Substitutions in an antibody Fv directed at an archaeal CRM domain

The target, a CRM domain-containing protein from Archaea, has the sequence: MMDKVVLGRLALDIPVSVQVGKNGISDALLKELGILLKKRKLIKVRLLRSFLGTSEKKETIEHLATVTQSQVVFARGNTFALYREKL

The starting Fv has the sequence: VH: QVQLVQSGAEVKKPGASVKVSCKASGYTYTFYYIHWVRQAPGQGLEWMGTISTKFPFTNYAQKFQGRVSMTRDTSTSTVYMELSSLRYEDTAVYYCARYDWGYDEDTGDFIYSERHYWGQGTLVTVSS VL: QSVLTQPASVSGSPGQSITISCTGTSSDVGDSNDVSWYQQHPGKAPKLMIYEVSKRPSGVSSRFSGSKSGNTASLTISGLQAEDEADYYCFSIQYDLYIVFGGGTKLTVL

Predicted complex (target, then binder):
């Protein structure tokens, strides 16, 4: 398994690829995450204020990591990165 | 200690629907997943679908898509599985199960837990 | 739909070691760290014996061990005992919490 420190440093230099807003965590969002994780393995996600007013940040990060079967390698502010080793 | 308690056995006619409940008790966080698994007599375990107790998330096995519906009632810590258009081959024991897991904030690793909980099973018999 | 392949049955004598295989795709097994094994006695719910390929839950005998090579996961039971006679299932958790079960293996202790 790749070192979280290395992955977290890589995540600093990538742009946010996915934003979670007022529409919440929809089927479309999960499909988008799956496509991006398959192609890039490492992606960065931002939780917008319109979403955070109705949901807890920590539980959201855990939910998205769980359903995508990915590792959380970076979390700072309202931004986190997911890494998926599985193809 | 977490326990999953299911509704009692049911006898249904072909073409009817059945709704099985699964109530969690014990020390339970409000955020987890319930998996529905069935086992026909003399057969193996068959995954039917998964529902989140907090987020708008369901995933149904393709075989059951269109006939299965999973819902939740967070006020009673209860999840429901409804299977419609019942056939004779739907005769089975239906289980709800919870597999705890999460991520480690320090390492970020996705951790599968040894905490697996199964309901006692609900026998659904489909007969004329 | 994806299926994990297990032998239908295996047998062994008390004190012997036996191995049950579970073969799937790279996504179900080869690249997965989430392969688990359940034991099921007649009329009872499944009991977790191995998780994360090779980890044992508290209270599970060290006679049970798990491993993986390529696209095949294995459950090994050493020092076979009469109470080990049961059905054994592998399973794997996938994206969107899609679960794949093996077809099950009946272990007979002779």
């Amino acid at each position: 398994m790749m070192d979280k420190v290395v992955l977290g440093r890589l995540a600093l230099d990538i742009p946010v690829s996915v934003q979670v807003g007022k529409n919440g965590i929809s089927d479309a969002l999960l499909k988008e995450l799956g496509i991006l994780l398959k192609k890039r393995k490492l992606i960065k996600v931002r939780l917008l204020r319109s979403f955070l007013g109705t949901s807890e940040k920590k539980e959201t990060i855990e939910h998205l990591a769980t359903v995508t079967q990915s590792q959380v390698v970076f979390a700072r502010g309202n931004t986190f990165a997911l890494y998926r080793e599985k193809l | 200690q977490v326990q999953l308690v299911q509704s009692g056995a049911e006898v249904k006619k072909p073409g009817a629907s059945v709704k099985v409940s699964c109530k969690a008790s014990g020390y339970t966080y409000t955020f987890y997943y319930i998996h529905w698994v069935r086992q026909a007599p003399g057969q193996g375990l068959e995954w039917m679908g998964t529902i989140s107790t907090k987020f708008p998330f369901t995933n149904y096995a393709q075989k059951f898509q269109g006939r299965v519906s999973m819902t939740r009632d967070t006020s009673t810590s209860t999840v429901y599985m409804e299977l419609s258009s019942l056939r004779y081959e739907d005769t089975a024991v239906y289980y709800c199960a919870r597999y705890d897991w999460g991520y480690d904030e320090d390492t970020g690793d996705f951790i599968y837990s040894e905490r697996h909980y199964w309901g006692q099973g609900t026998l659904v018999t489909v007969s004329s | 739909q994806s299926v994990l392949t297990q032998p239908a049955s295996v047998s062994g004598s008390p004190g012997q070691s036996i191995t049950i295989s579970c073969t799937g795709t790279s996504s179900d097994v080869g690249d997965s760290n989430d392969v688990s094994w359940y034991q099921q006695h007649p009329g009872k719910a499944p009991k977790l014996m191995i998780y994360e390929v090779s980890k044992r839950p508290s209270g599970v005998s060290s006679r049970f061990s798990g491993s993986k090579s390529g696209n095949t996961a294995s459950l090994t039971i050493s020092g076979l005992q009469a109470e080990d006679e049961a059905d054994y299932y592998c399973f794997s958790i996938q994206y969107d919490l899609y679960i794949v079960f093996g077809g099950g293996t009946k272990l007979t202790v002779l």

All structures and binding outcomes here come from computation, and none is measured. Numbering is sequential along each chain. Antibody residues are marked VH or VL, and those of the target carry no chain label.

The site centres on a helical stretch from E59 to T68. It extends on to Q69, Q71 and V72, and takes in I25, L30, G34 and residues near both ends of the target chain. In the starting model, CDR-H1 and CDR-H2 meet the helix around E59 and H63, CDR-H3 reaches across to the strand at Q71 and V72, and CDR-L3 lies against V67 and its neighbours. Each variant is compared with the parent sequence, meaning the best design up to that point.

1. The VH K54D variant's predicted grip on the target is far looser than before. In the parent, this CDR-H2 lysine lies against E59 and forms a salt bridge with it. The variant cannot be placed on the target with confidence, probably because aspartate removes that attraction and offers an acidic residue another negative charge. The lysine stays.

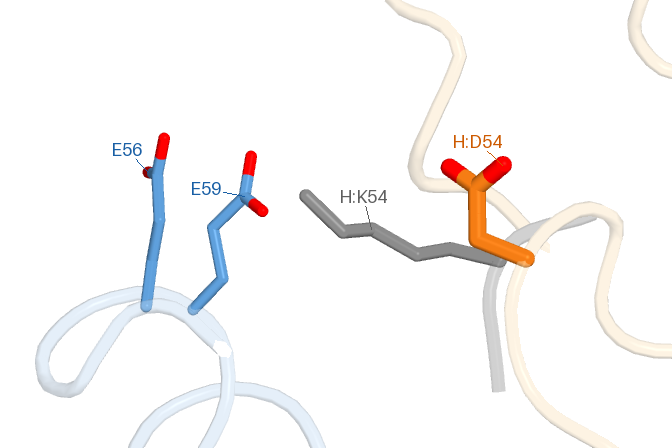
VH K54D laid onto the parent pose near E56 and E59, with the old side chain gray, the new one orange and target residues blue. These views use one predicted model apiece and draw its polar contacts as dashes; only those that persist from model to model count as bonds in the text.

2. For VH F110V, the expected result is a large loss in affinity. The CDR-H3 phenylalanine rests against A65 and T66, and with valine no reliable complex emerges. A short, branched side chain presumably cannot span the distance to this part of the helix, so hydrophobic character alone is not enough. The parent is unchanged.

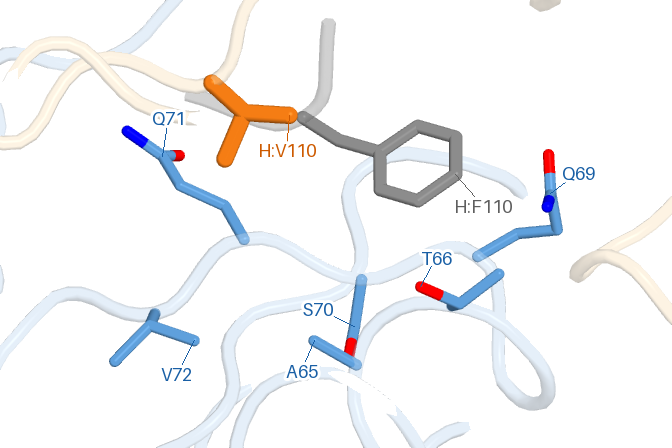
VH F110V overlaid on the parent pose, with target A65, T66, Q69 and V72.

3. With VH P56A in place, the Fv is predicted to bind much more loosely. The proline only grazes I25, yet the variant has no dependable pose, so direct contact does little to explain the result. Proline restricts the backbone and may hold CDR-H2 in the shape that presents its neighbours to the target. It is retained.

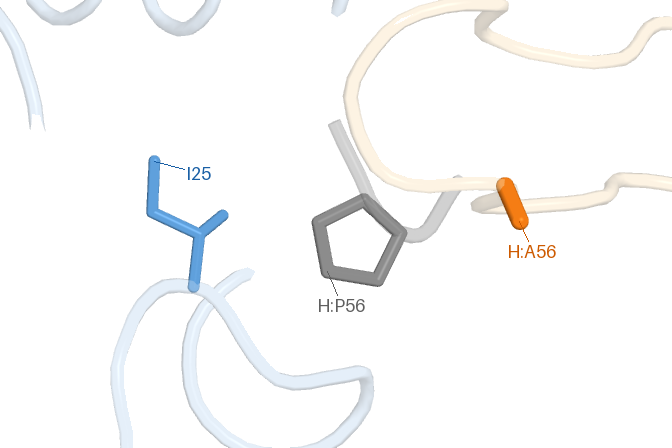
VH P56A overlaid on the parent pose beside target I25.

4. Modelling of VH F57W indicates severely impaired binding. The CDR-H2 phenylalanine sits against L30, H63 and V67, a largely nonpolar patch, whereas the tryptophan variant's position on the target is uncertain. The larger ring system probably fits this space poorly despite being aromatic. The substitution is discarded.

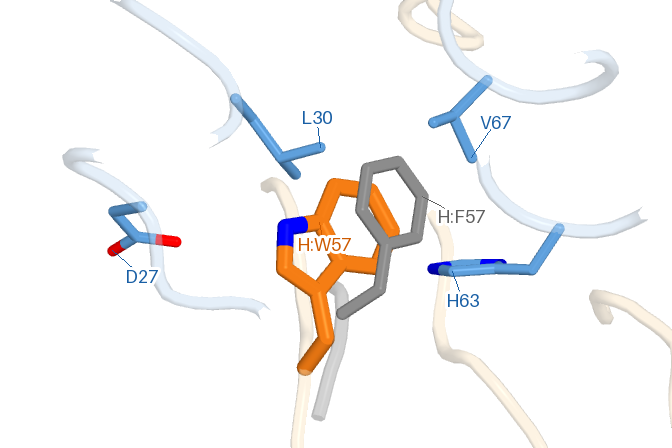
VH F57W superimposed on the parent pose, with target D27, L30, H63 and V67.

5. The VH W101Y variant's computed hold on the target is tighter than the parent's. Tryptophan at this CDR-H3 position makes only glancing contact with E62 and T66, while tyrosine settles against T66. The smaller ring seems to approach the helix more comfortably. This variant becomes the parent sequence.

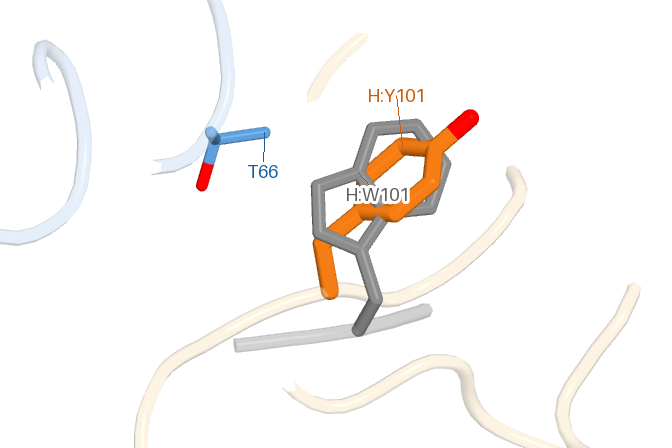
VH W101Y and target T66.

6. VH F55K probably brings a large loss in affinity, according to the prediction. The CDR-H2 phenylalanine contacts I25, E59, T60 and H63, and the lysine variant gives no trustworthy pose. Although acidic E59 is close by, a flexible, charged chain apparently cannot replace the broad surface of the ring. The parent keeps its phenylalanine.

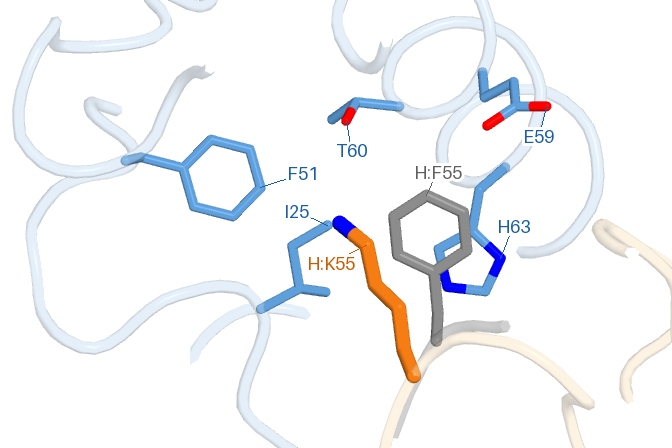
VH F55K superimposed on the parent pose, with target I25, E59, T60 and H63.

7. Once VH Y33Q is introduced, the Fv is expected to bind far more loosely. This CDR-H1 tyrosine hydrogen-bonds to H63 and lies against both H63 and T66. Glutamine can also form hydrogen bonds, but the model finds no convincing complex, suggesting that the ring's shape and reach matter. The variant is set aside.

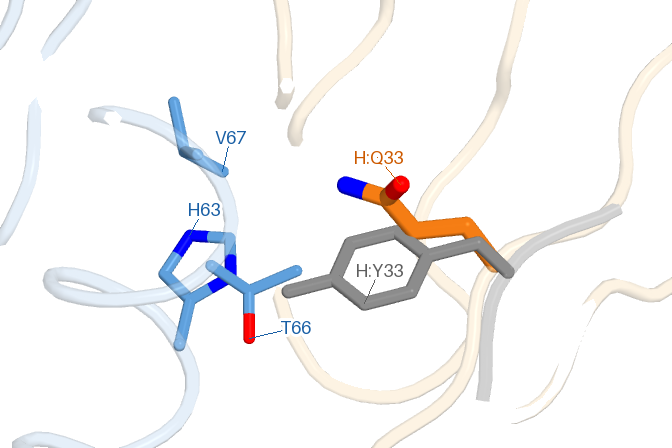
VH Y33Q laid onto the parent pose, with target H63, T66 and V67.

8. The model reports greatly impaired binding for VH Y33L. Leucine offers nonpolar surface but has no group to hydrogen-bond with H63, and the pose is again unreliable. Taken with the glutamine result, this suggests that the position needs what tyrosine combines: a flat ring and a polar tip. Tyrosine remains.

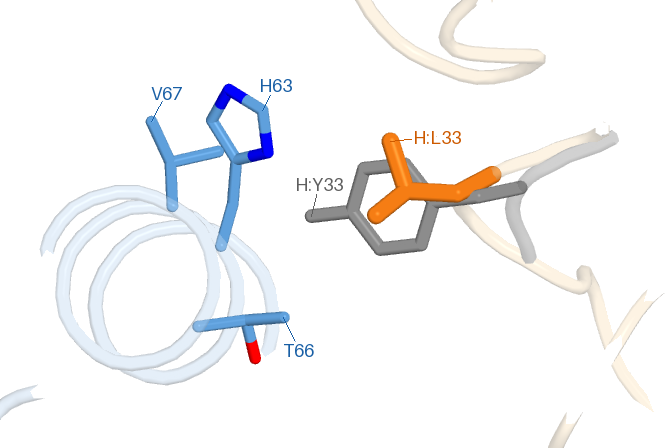
VH Y33L laid onto the parent pose, with target H63, T66 and V67.

9. The VL S32Y variant is predicted to grip the target more tightly. Serine in CDR-L1 hardly reaches K86, whereas tyrosine lies against R84 and K86 in the C-terminal loop. An aromatic ring suits the long aliphatic stems and positive ends of such residues. This gain appears to outweigh the loss of packing between VH Y103 and I61 and between VH F110 and A65. The variant is the new parent.

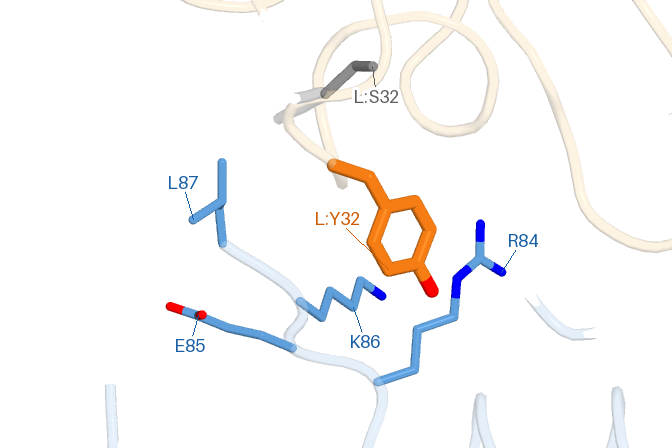
VL S32Y with target R84, E85, K86 and L87.

10. For VH G108S, the prediction is no real difference in affinity. In this parent's model, the CDR-H3 glycine brushes K4, Q71 and V72, and serine brushes only V72. VH F110 regains contact with A65, while the hydrogen bonds from VH D109 to Q71 and from VH Y112 to Q69 disappear. These shifts may roughly cancel, and the glycine is kept.

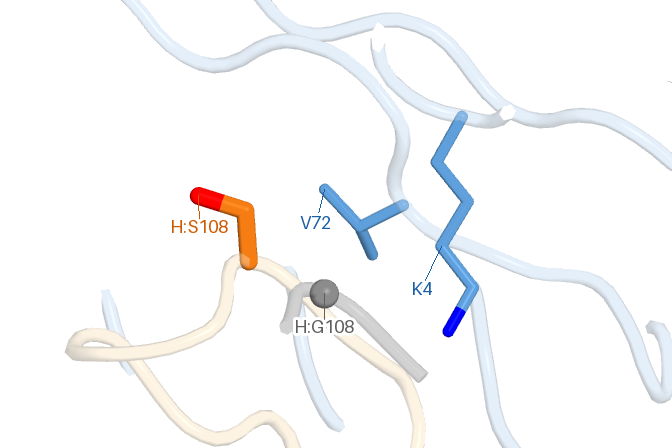
VH G108S with target K4 and V72.

11. Carrying VH F57L, the Fv binds much more loosely in the model. Leucine might seem a natural partner for L30 and V67, but no credible pose results. Since both a larger and a smaller hydrophobic residue fare badly, the patch formed with H63 seems to favor the particular size and flatness of phenylalanine. The parent stands.

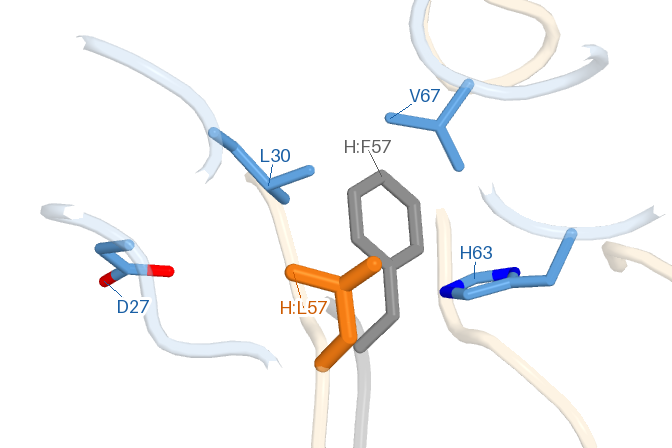
VH F57L overlaid on the parent pose, with target D27, L30, H63 and V67.

12. The calculation for VH F55L gives strongly impaired binding. Leucine still meets E59 and H63 but loses the ring's contacts with I25 and T60, and nearby VH F57 loses contact with L30. New backbone hydrogen bonds, from VH G108 to K4 and from VL I93 to Q69, do not make up the difference. As with lysine, the likely cause is incomplete coverage of the surface beneath the ring. Phenylalanine is retained.

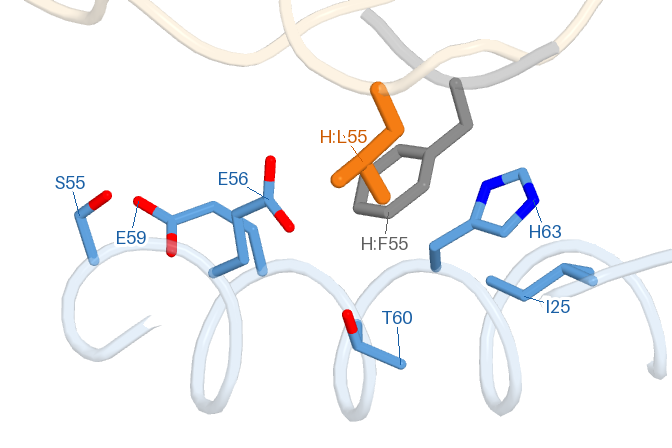
VH F55L with target I25, E59, T60 and H63.

13. The modelled grip of the VH F110Y variant is about as tight as before. Phenylalanine now rests against T66; tyrosine keeps that contact, adds A65 and Q69, and hydrogen-bonds to Q69. The extra contacts bring no clear benefit, perhaps because the hydroxyl gives up bonds to water in exchange. Set beside the valine result, this points to the ring as the useful feature. The parent is unchanged.

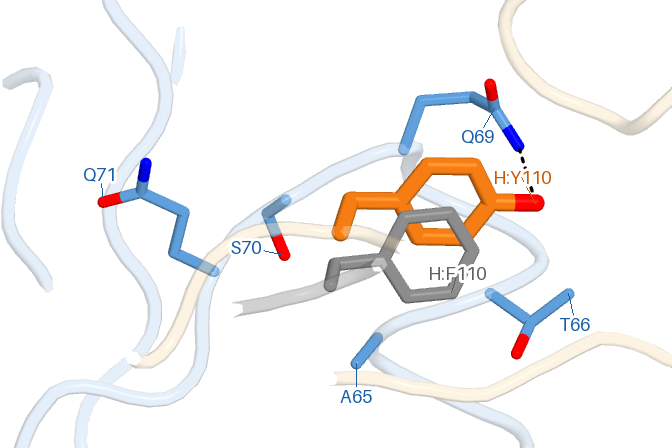
VH F110Y with target A65, T66 and Q69.

14. VL D96L is expected to give a gain in affinity. The CDR-L3 aspartate engages V67 through a hydrogen bond between the backbones. Leucine preserves that bond and adds side-chain packing against L30 and V67, while VH D109 gains contact with M1. Replacing a carboxylate with a nonpolar group beside this hydrophobic patch is the likely source of the improvement. The variant becomes the parent sequence.

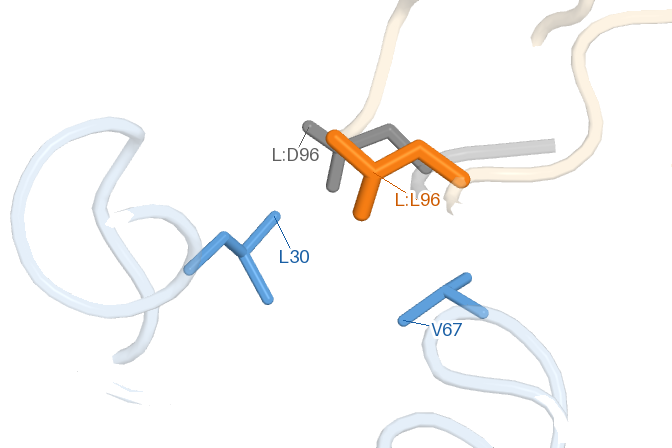
VL D96L with target L30 and V67.

15. With VH G108L, the Fv is computed to bind more loosely. In the current parent, the glycine backbone hydrogen-bonds to that of V72. Leucine loses this bond, instead lying against V72, V73 and F74 and bonding to K4 through its backbone.

The rest of CDR-H3 changes partners too. VH T107 moves its backbone bond from Q71 to K4, VH E105 loses its bond to K4, VH D109 trades M1 for a salt bridge with K4, and VH Y103 meets K58. Since serine is tolerated, leucine's bulk probably displaces the loop from the strand. Glycine stays.

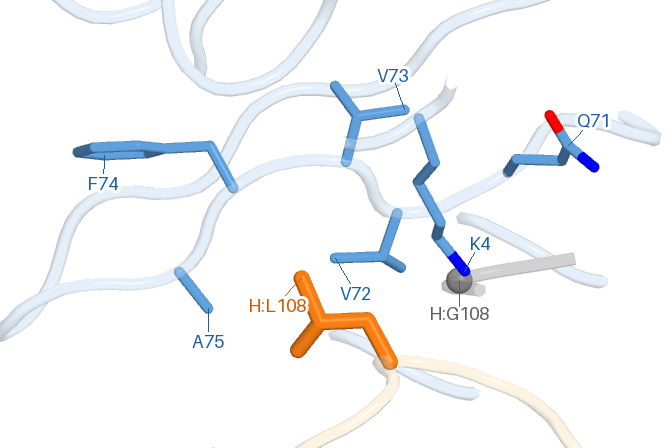
VH G108L with target K4, Q71, V72, V73 and F74.

16. Predicted binding is severely impaired for VH P56G. The proline's contact with I25 is marginal, but glycine, like alanine, leaves the model without a secure pose. Both substitutions free the backbone, which supports the inference that proline serves to shape CDR-H2. The variant is not carried forward.

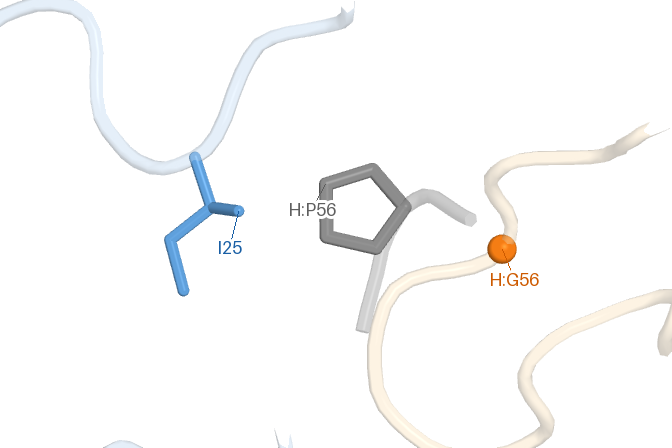
VH P56G superimposed on the parent pose beside target I25.

17. The VH K54N variant's expected hold on the target is far weaker than the parent's. Asparagine cannot form the salt bridge to E59, and no well-defined complex is obtained. Because this residue is neutral, repulsion alone is unlikely to explain the earlier aspartate result. The lysine's positive charge and reach appear to matter in themselves, and it is kept.

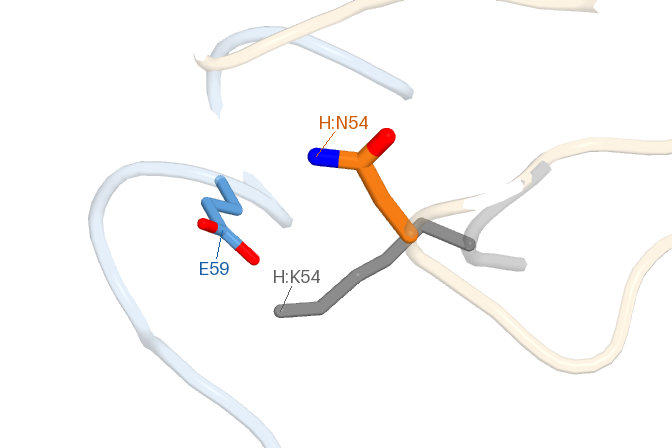
VH K54N and target E59.

18. VH D109N probably makes no real difference to the predicted affinity. The CDR-H3 aspartate touches M1 and hydrogen-bonds to Q71; asparagine loses the former contact and keeps the latter. A neutral amide can partner glutamine much as a carboxylate does, so the charge seems dispensable. The parent is retained.

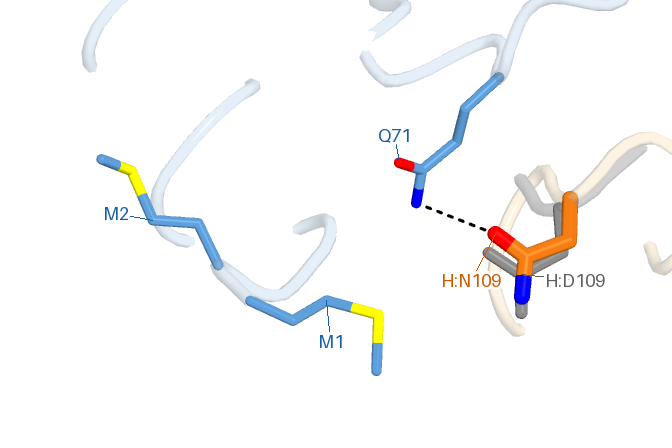
VH D109N with target M1, M2 and Q71.

The best design overall carries VH W101Y, VL S32Y and VL D96L. It is predicted to bind far better than the starting Fv, and its interface is modelled with confidence.

Its sequence is: VH: QVQLVQSGAEVKKPGASVKVSCKASGYTYTFYYIHWVRQAPGQGLEWMGTISTKFPFTNYAQKFQGRVSMTRDTSTSTVYMELSSLRYEDTAVYYCARYDYGYDEDTGDFIYSERHYWGQGTLVTVSS VL: QSVLTQPASVSGSPGQSITISCTGTSSDVGDYNDVSWYQQHPGKAPKLMIYEVSKRPSGVSSRFSGSKSGNTASLTISGLQAEDEADYYCFSIQYLLYIVFGGGTKLTVL

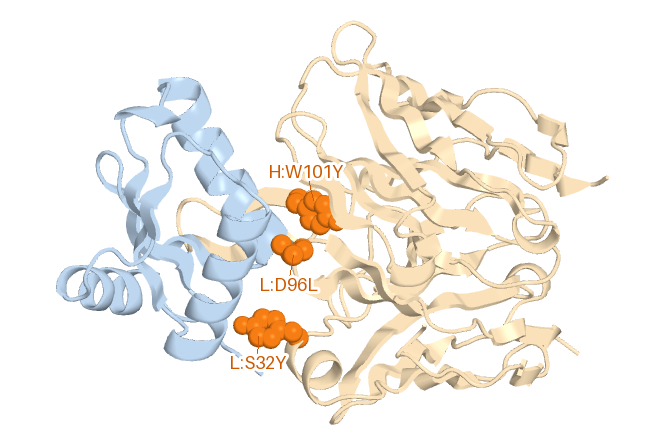
The whole final complex, with the target pale blue, the Fv pale orange and the side chains that differ from the start as orange spheres.

The predictions favor a binder that covers the target's E59 to V67 helix with well-fitted aromatic rings. Around H63, that means tyrosine at VH 33 and phenylalanine at VH 55 and VH 57, the latter pair also reaching I25 and L30. Lysine at VH 54 answers E59, and proline at VH 56 probably keeps these CDR-H2 residues in position. Against T66, the models prefer tyrosine to tryptophan at VH 101 and accept either phenylalanine or tyrosine at VH 110.

Towards the edges, they favor side chains that fill out weak contacts: leucine at VL 96 against L30 and V67, and tyrosine at VL 32 against R84 and K86. The strand at Q71 and V72 is best met by a small residue at VH 108, and tolerates either aspartate or asparagine as a hydrogen-bonding partner at VH 109.

The changes to avoid, on these predictions, are replacing the central rings with nonaromatic side chains, enlarging VH F57, removing the positive charge opposite E59 or the CDR-H2 proline, and adding bulk at VH 108. Additional contacts are not always a computed gain, particularly when they come at the cost of the existing fit.